User: The target is a Nudix hydrolase domain-containing protein from Paracoccus: MKPGSALCDDDLGLDWRGAKLVLTCGDSLLVLRRDDIAGIPWPGMWDLPGGAREPGEGPRACALRELFEETGLRLDPARLSGFARALPHRPGRHGFYFTAVLTPAEAASARLGDEGTELRLMPAAEFVAHPQAVPHFRAIVAAMLGLDQPRP

The starting design is a 94-residue minibinder: GYYWYYSDFDSPLLDVVEVGDEIFNFVYADGAIYVPIRNKNYPIILVVELSNNPEEFDLKAFIGFVKSLKEEIKGLSPKEQLKKAKELIEEYIK

Predicted starting complex, target first:
Amino acid sequence: MKPGSALCDDDLGLDWRGAKLVLTCGDSLLVLRRDDIAGIPWPGMWDLPGGAREPGEGPRACALRELFEETGLRLDPARLSGFARALPHRPGRHGFYFTAVLTPAEAASARLGDEGTELRLMPAAEFVAHPQAVPHFRAIVAAMLGLDQPRP
Amino acid sequence: GYYWYYSDFDSPLLDVVEVGDEIFNFVYADGAIYVPIRNKNYPIILVVELSNNPEEFDLKAFIGFVKSLKEEIKGLSPKEQLKKAKELIEEYIK
């Protein structure tokens, strides 16, 4: 891998299946509400932008393709930092979780795409405590942003 | 069956069971099995963590239990159906 301005969409040699984005503007987090339909895991719940890998993509490209489809936002891949995490249900497979800081103009320009029912800049503290937020994303956001999760 | 092929990359959907107006989505996520519980006539979704040891959790037996809830929740308002289903599930998995 070459460091510097030549950006490589490095997958660390991992078998990975998708990517998610923790995008902040100030104390708020860009989140979207999932369609409330049967046959999906978390119907109607607050979700992070992102989704499943398509053939030929690296992890940053995957995350940014999903972000554009879901919100209309386009970000330079160099702005993403993050980590890969093993998927508990599939040994040896991973997901990528990236973070970036949006400018106020970028946050204001985000618009709901064809999937989901609502796009929101939600206070991050609200998301990590939200009973309607996907549970494992509450934990990931809390860890990435250094926030405490409330106990029941 | 299992329907985990219809899942988000990090949250496989294991099965969906409908009992009256209640809909139960069984999900693996982050090393645990969860059940989001939804009522067709109420906007709030309740989520219960069923097990943090999914290899030892008998999902088929649990689905049988969930199907038995129909009479327990019959006649309740949508909000109370959700609350009752959550309570009975939490008691079962204790």
């Amino acid at each position: 891998m070459k460091p510097g301005s030549a950006l490589c969409d490095d997958d660390l040699g991992l078998d990975w299946r998708g990517a998610k984005l923790v995008l902040t503007c100030g104390d708020s987090l860009l989140v979207l509400r999932r369609d409330d339909i049967a046959g999906i895991p978390w119907p109607g719940m607050w979700d992070l932008p992102g989704g499943a890998r398509e053939p030929g993509e690296g992890p940053r490209a995957c995350a940014l393709r999903e972000l554009f489809e879901e919100t209309g936002l386009r970000l330079d891949p160099a702005r993403l930092s993050g980590f890969a995490r093993a998927l508990p249900h599939r040994p040896g497979r991973h997901g990528f979780y990236f973070t970036a800081v949006l400018t106020p103009a970028e946050a204001a320009s985000a618009r709901l795409g064809d999937e989901g029912t609502e796009l929101r800049l939600m206070p991050a503290a609200e998301f990590v405590a939200h009973p309607q937020a996907v549970p494992h994303f509450r934990a990931i956001v809390a860890a990435m942003l250094g926030l405490d999760q409330p106990r029941p | 069956g299992y329907y985990w092929y219809y899942s988000d990359f990090d949250s496989p959907l294991l099965d969906v069971v409908e009992v009256g107006d209640e809909i139960f989505n069984f999900v693996y996520a982050d090393g645990a099995i969860y059940v989001p519980i939804r009522n067709k006539n109420y906007p709030i979704i309740l989520v219960v963590e069923l097990s943090n040891n999914p290899e030892e959790f008998d999902l088929k037996a649990f689905i049988g239990f969930v199907k038995s809830l129909k009479e327990e929740i019959k006649g309740l308002s949508p909000k109370e159906q959700l609350k009752k289903a959550k309570e009975l599930i939490e008691e079962y998995i204790k």

Where do they meet?

Reply: A binder loop sets Phe9 among target residues 17 to 20, Gly51, Leu87, Gly95 and Tyr97. The binder's strands lie against the target loop around Pro41 and Trp42 and reach target His89 and His136. All structures and binding outcomes here are computed predictions, with nothing measured experimentally.

User: After Val27→Gln, does the binder attach better than before?

Reply: No, it is predicted to attach less well. Val27, in the binder's second strand, rests against target Pro41 and Trp42. The variant cannot be placed reliably, but a polar amide probably suits those rings less than compact, nonpolar valine. The starting design remains the incumbent, the best so far.

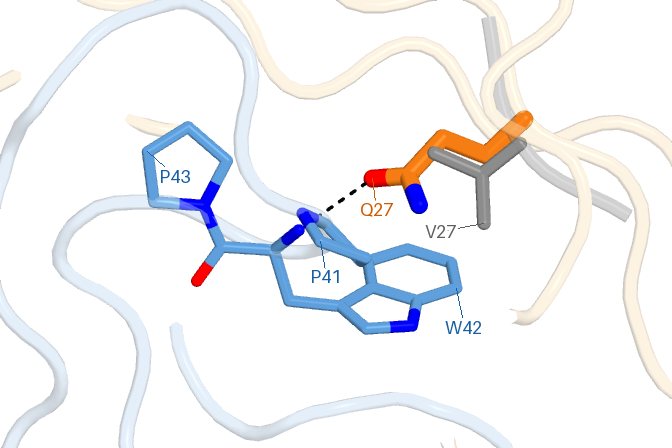
Val27→Gln beside target Pro41, Trp42 and Pro43, with the old side chain gray, the new one orange and target residues blue. Throughout, dashed lines are the polar contacts of just the one model drawn; a bond that most other predictions lack is treated as absent in the text.

User: What does Asp8→Val do to binding?

Reply: It weakens predicted binding. Binder loop residue Asp8 forms a salt bridge with target Arg34 and touches Pro41. The new arrangement is uncertain, though valine's lack of charge is a likely cause.

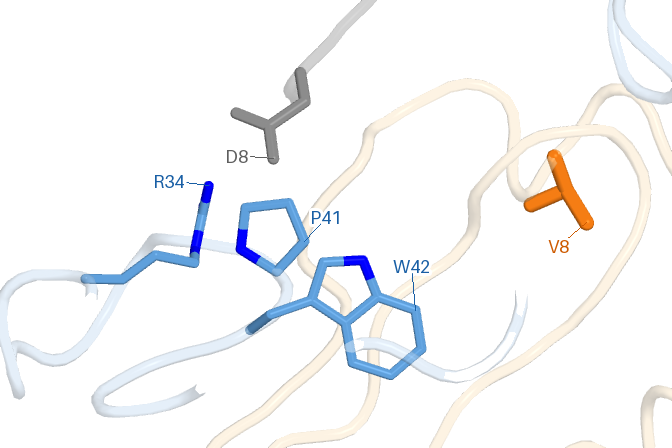
Asp8→Val, overlaid on the earlier pose, near target Arg34, Pro41 and Trp42.

User: Is binding impaired by Asp10→Gln + Ala29→Gln?

Reply: Yes, the prediction is that it suffers. Asp10, in the same loop, hydrogen-bonds to target Tyr97 and His136 and touches Phe137, while Ala29, in the binder's second strand, also meets His136. Two longer side chains may crowd that histidine, but neither is placed with confidence, and their effects cannot be separated.

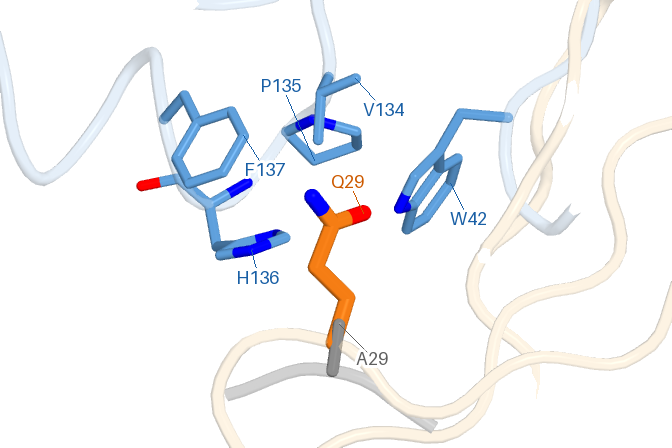
Ala29→Gln, overlaid on the earlier pose, near target Trp42, Pro135 and His136.

User: What is your best estimate for Ile44→Lys: is binding strengthened, weakened or preserved?

Reply: Strengthened, by this prediction, so the variant becomes the incumbent. This binder loop position only grazes target Gln132 with either side chain. Elsewhere, binder Ala29 gains contact with target Trp42 and binder Arg38 with target Ile37, while binder Ser11 loses its hydrogen bond to target His136. These shifts do not clearly explain the gain.

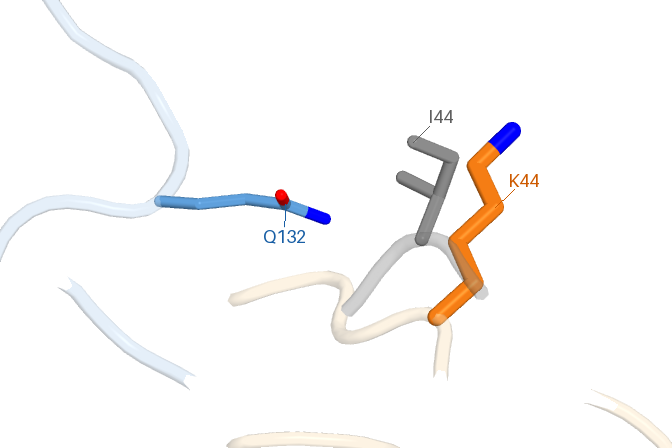
Ile44→Lys beside target Gln132.

User: Characterise the effect of Asp30→Ala on binding.

Reply: Unfavourable: modelled binding suffers. Alanine in this binder loop still touches target His136 but gives up the salt bridge to Arg85, which suggests that the charge matters. Binder Ala29 and Arg38 also lose contacts.

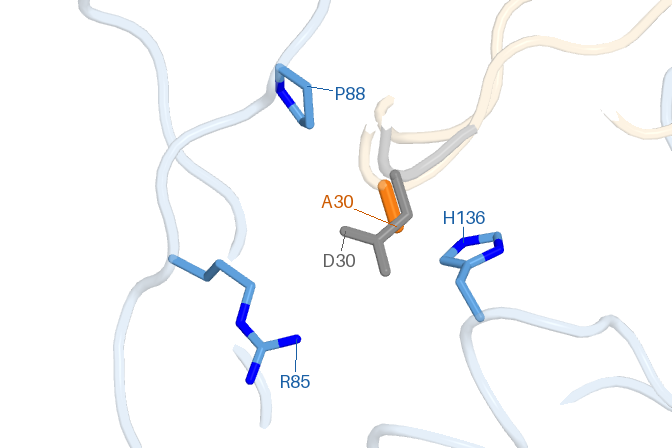
Asp30→Ala with target Arg85, Pro88 and His136.

User: How does the Asp10→Phe variant rank against the incumbent?

Reply: Far below it in predicted binding. No dependable structure emerges, but a bulky phenyl ring cannot supply aspartate's hydrogen bonds to target Tyr97 and His136, and it may not fit there.

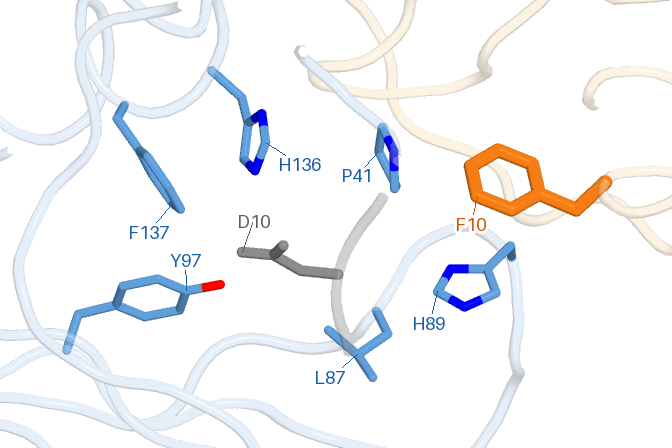
Asp10→Phe, overlaid on the earlier pose, near target Tyr97, His136 and Phe137.

User: Does the binder attach better after Phe9→Glu + Tyr34→Val?

Reply: No, it is expected to attach far less well. Phe9 fills a pocket that includes target Gly18, Ala19 and Leu87, and Tyr34, in the binder's third strand, lies against target Trp42 and Pro135. The variant's placement is unresolved. Burying a charge, shrinking the tyrosine, or both could be responsible.

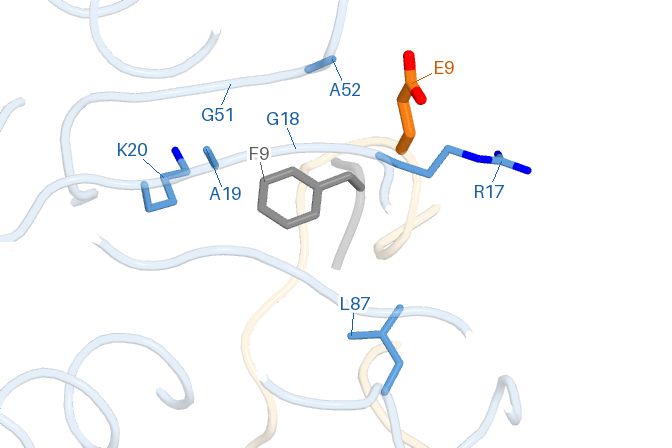
Phe9→Glu among target Arg17, Gly18, Lys20 and Leu87.

User: What does Leu13→Phe do to binding?

Reply: It greatly weakens computed binding. In the binder's first strand, both side chains meet target Gly39, Ile40 and Pro41, and binder Ser11 even regains its hydrogen bond to target His136. The contacts leave the drop unexplained, although a rigid ring may match this loop's shape poorly.

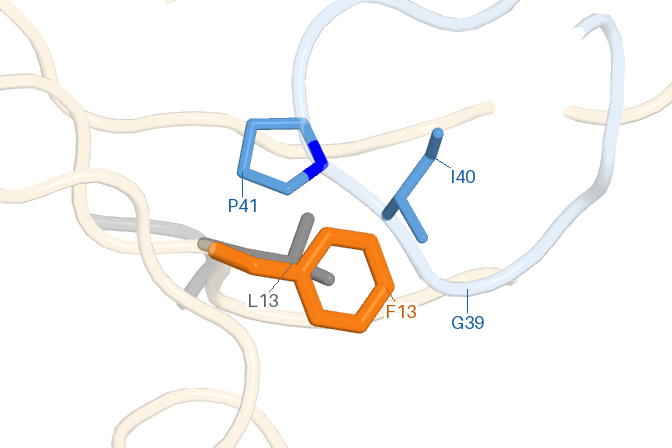
Leu13→Phe beside target Gly39, Ile40 and Pro41.

User: Is binding impaired by Tyr6→Phe + Phe9→Tyr?

Reply: Yes, impaired in the prediction. Binder loop residue 6 leaves target Ile40 and only brushes Gly51 and Ala52. Binder Tyr9 hydrogen-bonds to the backbone of target Ala19, bonds through its own backbone to His89 and touches Ala52, but loses target Lys20, Gly95 and Tyr97. Binder Arg38 also loses contacts. The new bonds may not repay the lost packing, though either mutation could carry the cost.

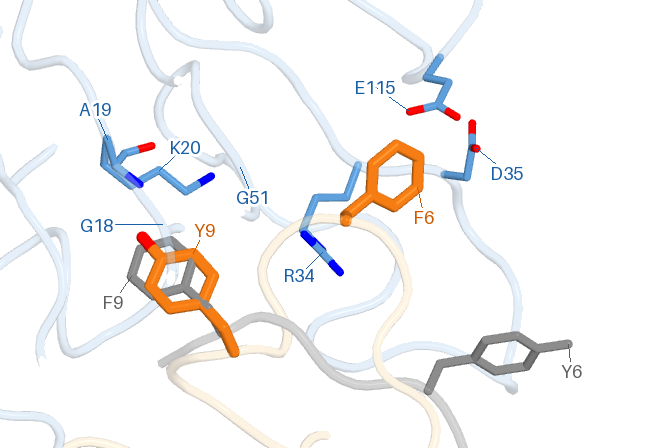
Tyr6→Phe + Phe9→Tyr with target Ala19, Lys20, Arg34 and Gly51.

User: Would you estimate that Phe9→Ala + Tyr28→Gly strengthens, weakens or preserves binding?

Reply: Weakens it sharply, by this prediction. The binder loses both the pocket-filling ring and the second-strand tyrosine that rests on target Pro88 and His89. With no trustworthy model of the complex, lost packing is only an inference, and glycine might also loosen the strand.

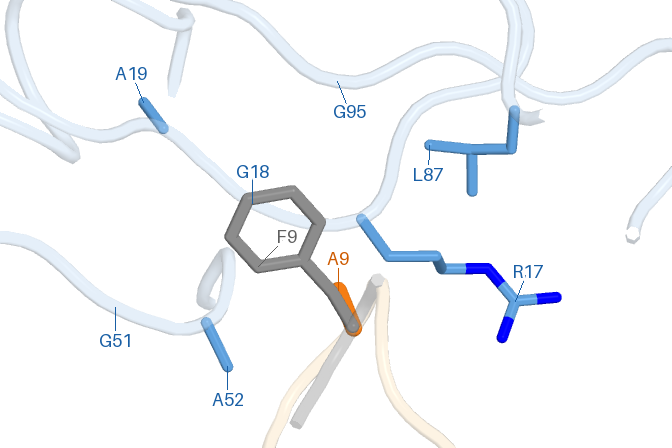
Phe9→Ala among target Gly18, Ala19, Gly51 and Leu87.

User: Characterise the effect of Asp30→Arg.

Reply: Strongly unfavourable for predicted binding. Where arginine settles is unclear, but it replaces the partner of target Arg85 with a like charge. Repulsion or added bulk could explain why it fares worse than alanine.

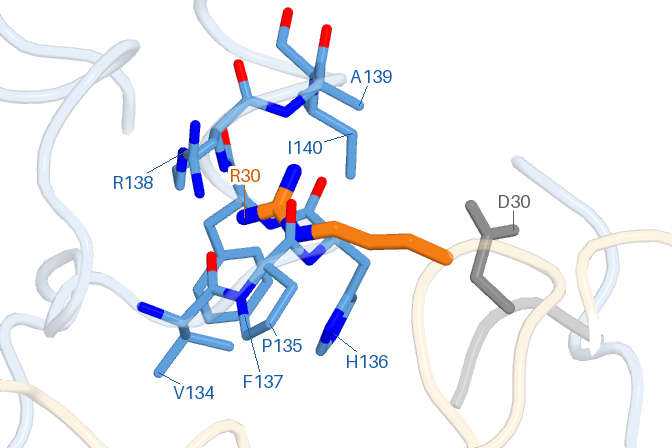
Asp30→Arg, overlaid on the earlier pose, near target His136, Phe137 and Arg138.

User: Where does Asp10→Leu rank against the incumbent?

Reply: Far below it, as modelled, and without a reliable binding geometry. Leucine branches like aspartate, yet its side chain cannot hydrogen-bond to target Tyr97 or His136. Together with phenylalanine, it points to lost polarity more than size alone.

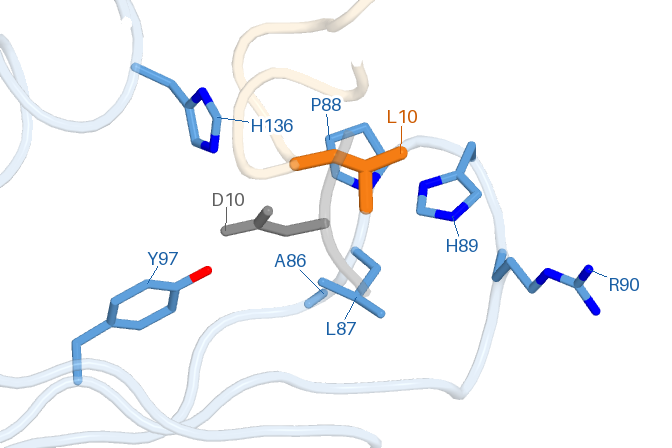
Asp10→Leu, overlaid on the earlier pose, near target His89, Tyr97 and His136.

User: Does the binder attach better after Asp10→Thr?

Reply: No, it is predicted to attach less well. Threonine keeps a hydrogen bond to target His136 but loses Tyr97 and Phe137. Binder Ser11 gains contacts with target Pro41 and His136, while binder Arg38 loses a bond to the backbone of target Asp36. Retaining some polarity may be why threonine costs less than leucine or phenylalanine.

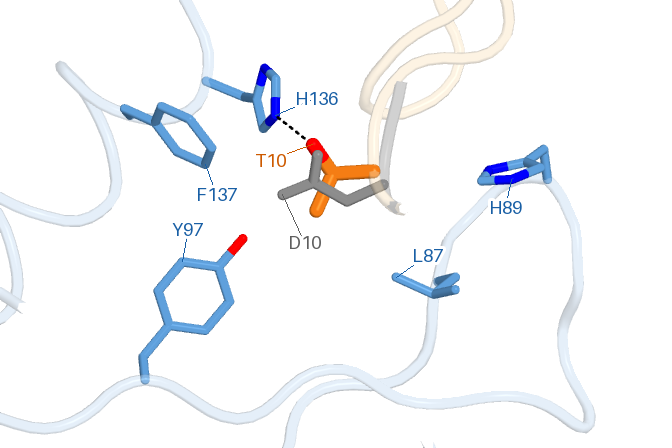
Asp10→Thr with target Tyr97, His136 and Phe137.

User: What does Leu13→Lys do to binding?

Reply: It severely weakens modelled binding. Leucine covers the uncharged stretch from target Gly39 to Pro41. Lysine's contacts cannot be assigned, but its charge is probably a poor match for that surface.

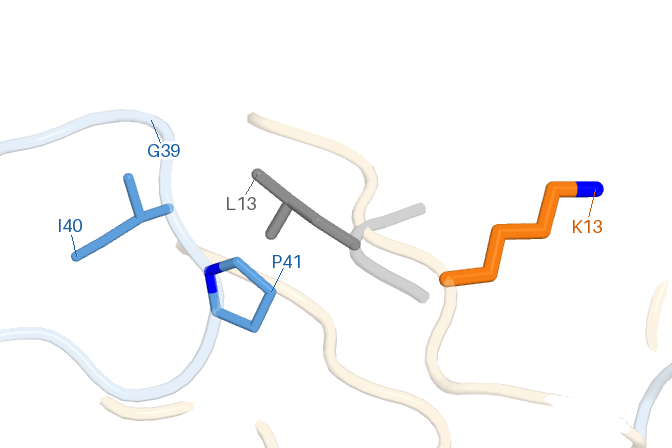
Leu13→Lys, overlaid on the earlier pose, near target Gly39, Ile40 and Pro41.

User: Is binding impaired by Phe9→Trp + Ala29→His?

Reply: Yes, computed binding is impaired. Tryptophan stays in the pocket, gaining target Ala52 but losing Ala19 and Tyr97. Histidine keeps alanine's contact with target His136 and loses Trp42, while binder Asp30 trades contact with target His136 for Pro88. Either larger side chain could be disturbing the fit.

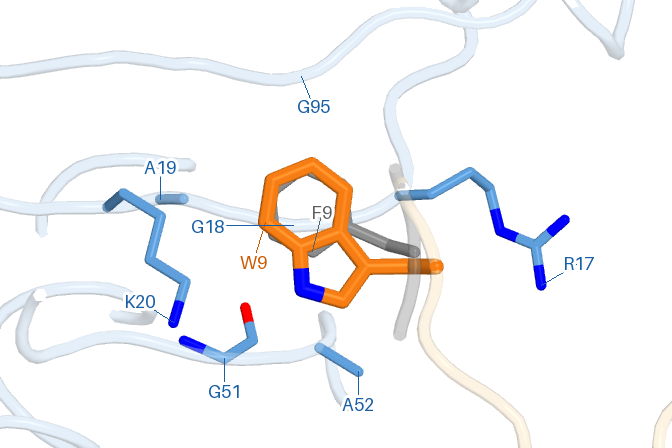
Phe9→Trp among target Gly18, Lys20, Gly51 and Ala52.

User: What is your estimate for Phe9→Met + Ser11→Met: stronger, weaker or preserved binding?

Reply: Much weaker, by this prediction. A flexible chain replaces the ring in the pocket, and binder loop residue 11 loses the hydroxyl available to hydrogen-bond with target Trp42. Either could matter, and the modelled complex is too uncertain to say more.

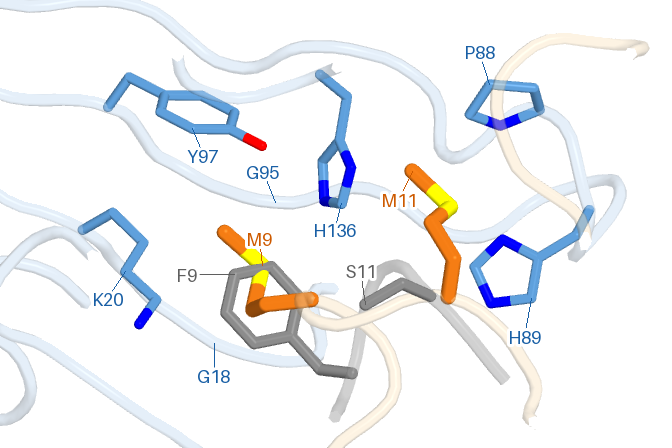
Phe9→Met + Ser11→Met with target Lys20, His89, Tyr97 and His136.

User: Characterise the effect of Pro12→Glu.

Reply: Strongly favourable: predicted binding improves greatly, and Glu12 joins Lys44 in the incumbent. Proline, in the binder's first strand, leans on target His89, whereas glutamate forms a salt bridge with neighbouring Arg90. That charge pair is a plausible cause, and removing proline may also free the backbone.

Along the target's loop, binder Tyr3 now touches target Ala38, binder Tyr6 makes a backbone-to-backbone hydrogen bond with target Gly39, and binder Ser11 meets target Pro41. Binder Ala29 and Arg38 each lose an interaction, and binder Asp10 loses its hydrogen bond to target Tyr97, so that bond appears dispensable here.

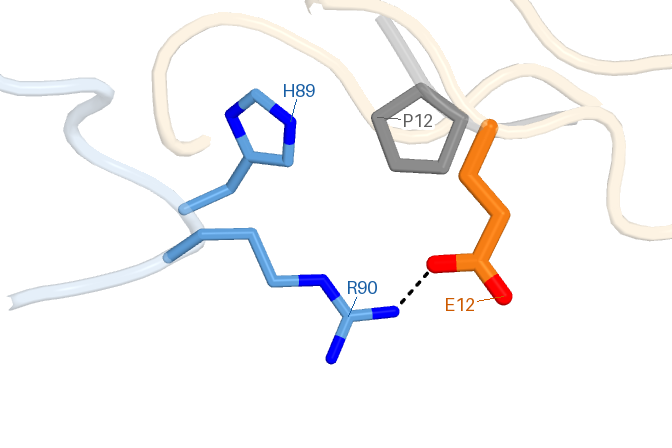
Pro12→Glu beside target His89 and Arg90.

User: How does Glu22→Leu + Pro36→Ile rank against the incumbent?

Reply: Above it in predicted binding, so both mutations are kept. In the binder's third strand, isoleucine retains proline's contacts with target Trp42 and Met45 and adds Pro43. Binder Ile45 shifts its packing from target Met45 to Gln132. Position 22, in the binder's second strand, has no lasting target contact before or after. Fuller nonpolar packing is a reasonable explanation, but neither mutation is tested alone.

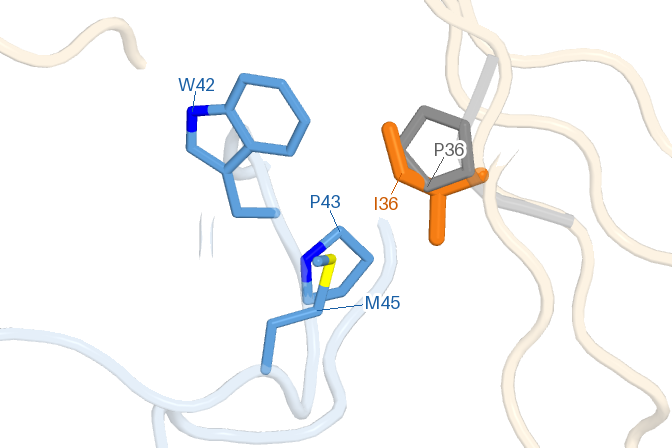
Pro36→Ile with target Trp42, Pro43 and Met45.

User: Which design is best overall?

Reply: The one carrying Pro12→Glu + Glu22→Leu + Pro36→Ile + Ile44→Lys, which has a confidently modelled interface and is predicted to bind far better than the start.

Its sequence is: GYYWYYSDFDSELLDVVEVGDLIFNFVYADGAIYVIIRNKNYPKILVVELSNNPEEFDLKAFIGFVKSLKEEIKGLSPKEQLKKAKELIEEYIK

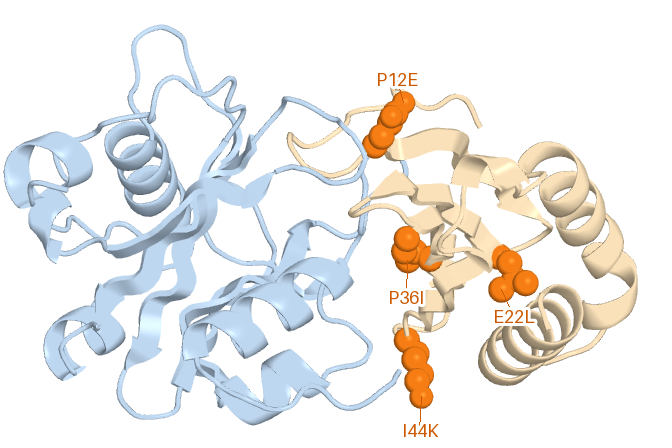
The final complex, with the target pale blue, the binder pale orange and side chains that differ from the start as orange spheres.

User: What does this target want from a binder?

Reply: The predictions favour acidic side chains facing its arginines: binder Asp8 at target Arg34, Glu12 at Arg90 and Asp30 at Arg85. They also favour aspartate at binder position 10, beside target His136. Phenylalanine looks best for the pocket at binder position 9, although every replacement comes with a second mutation.

Along target residues 39 to 45, they favour aliphatic binder side chains: Leu13, Val27 and, in combination with Leu22, Ile36. Binder Lys44 is preferred for no clear reason, and Ser11, Tyr28 and Tyr34 keep their contacts without being tested singly.

The predictions argue against removing those acidic groups, and especially against a positive charge at binder position 30, a large nonpolar residue at 10, or phenylalanine or lysine at 13.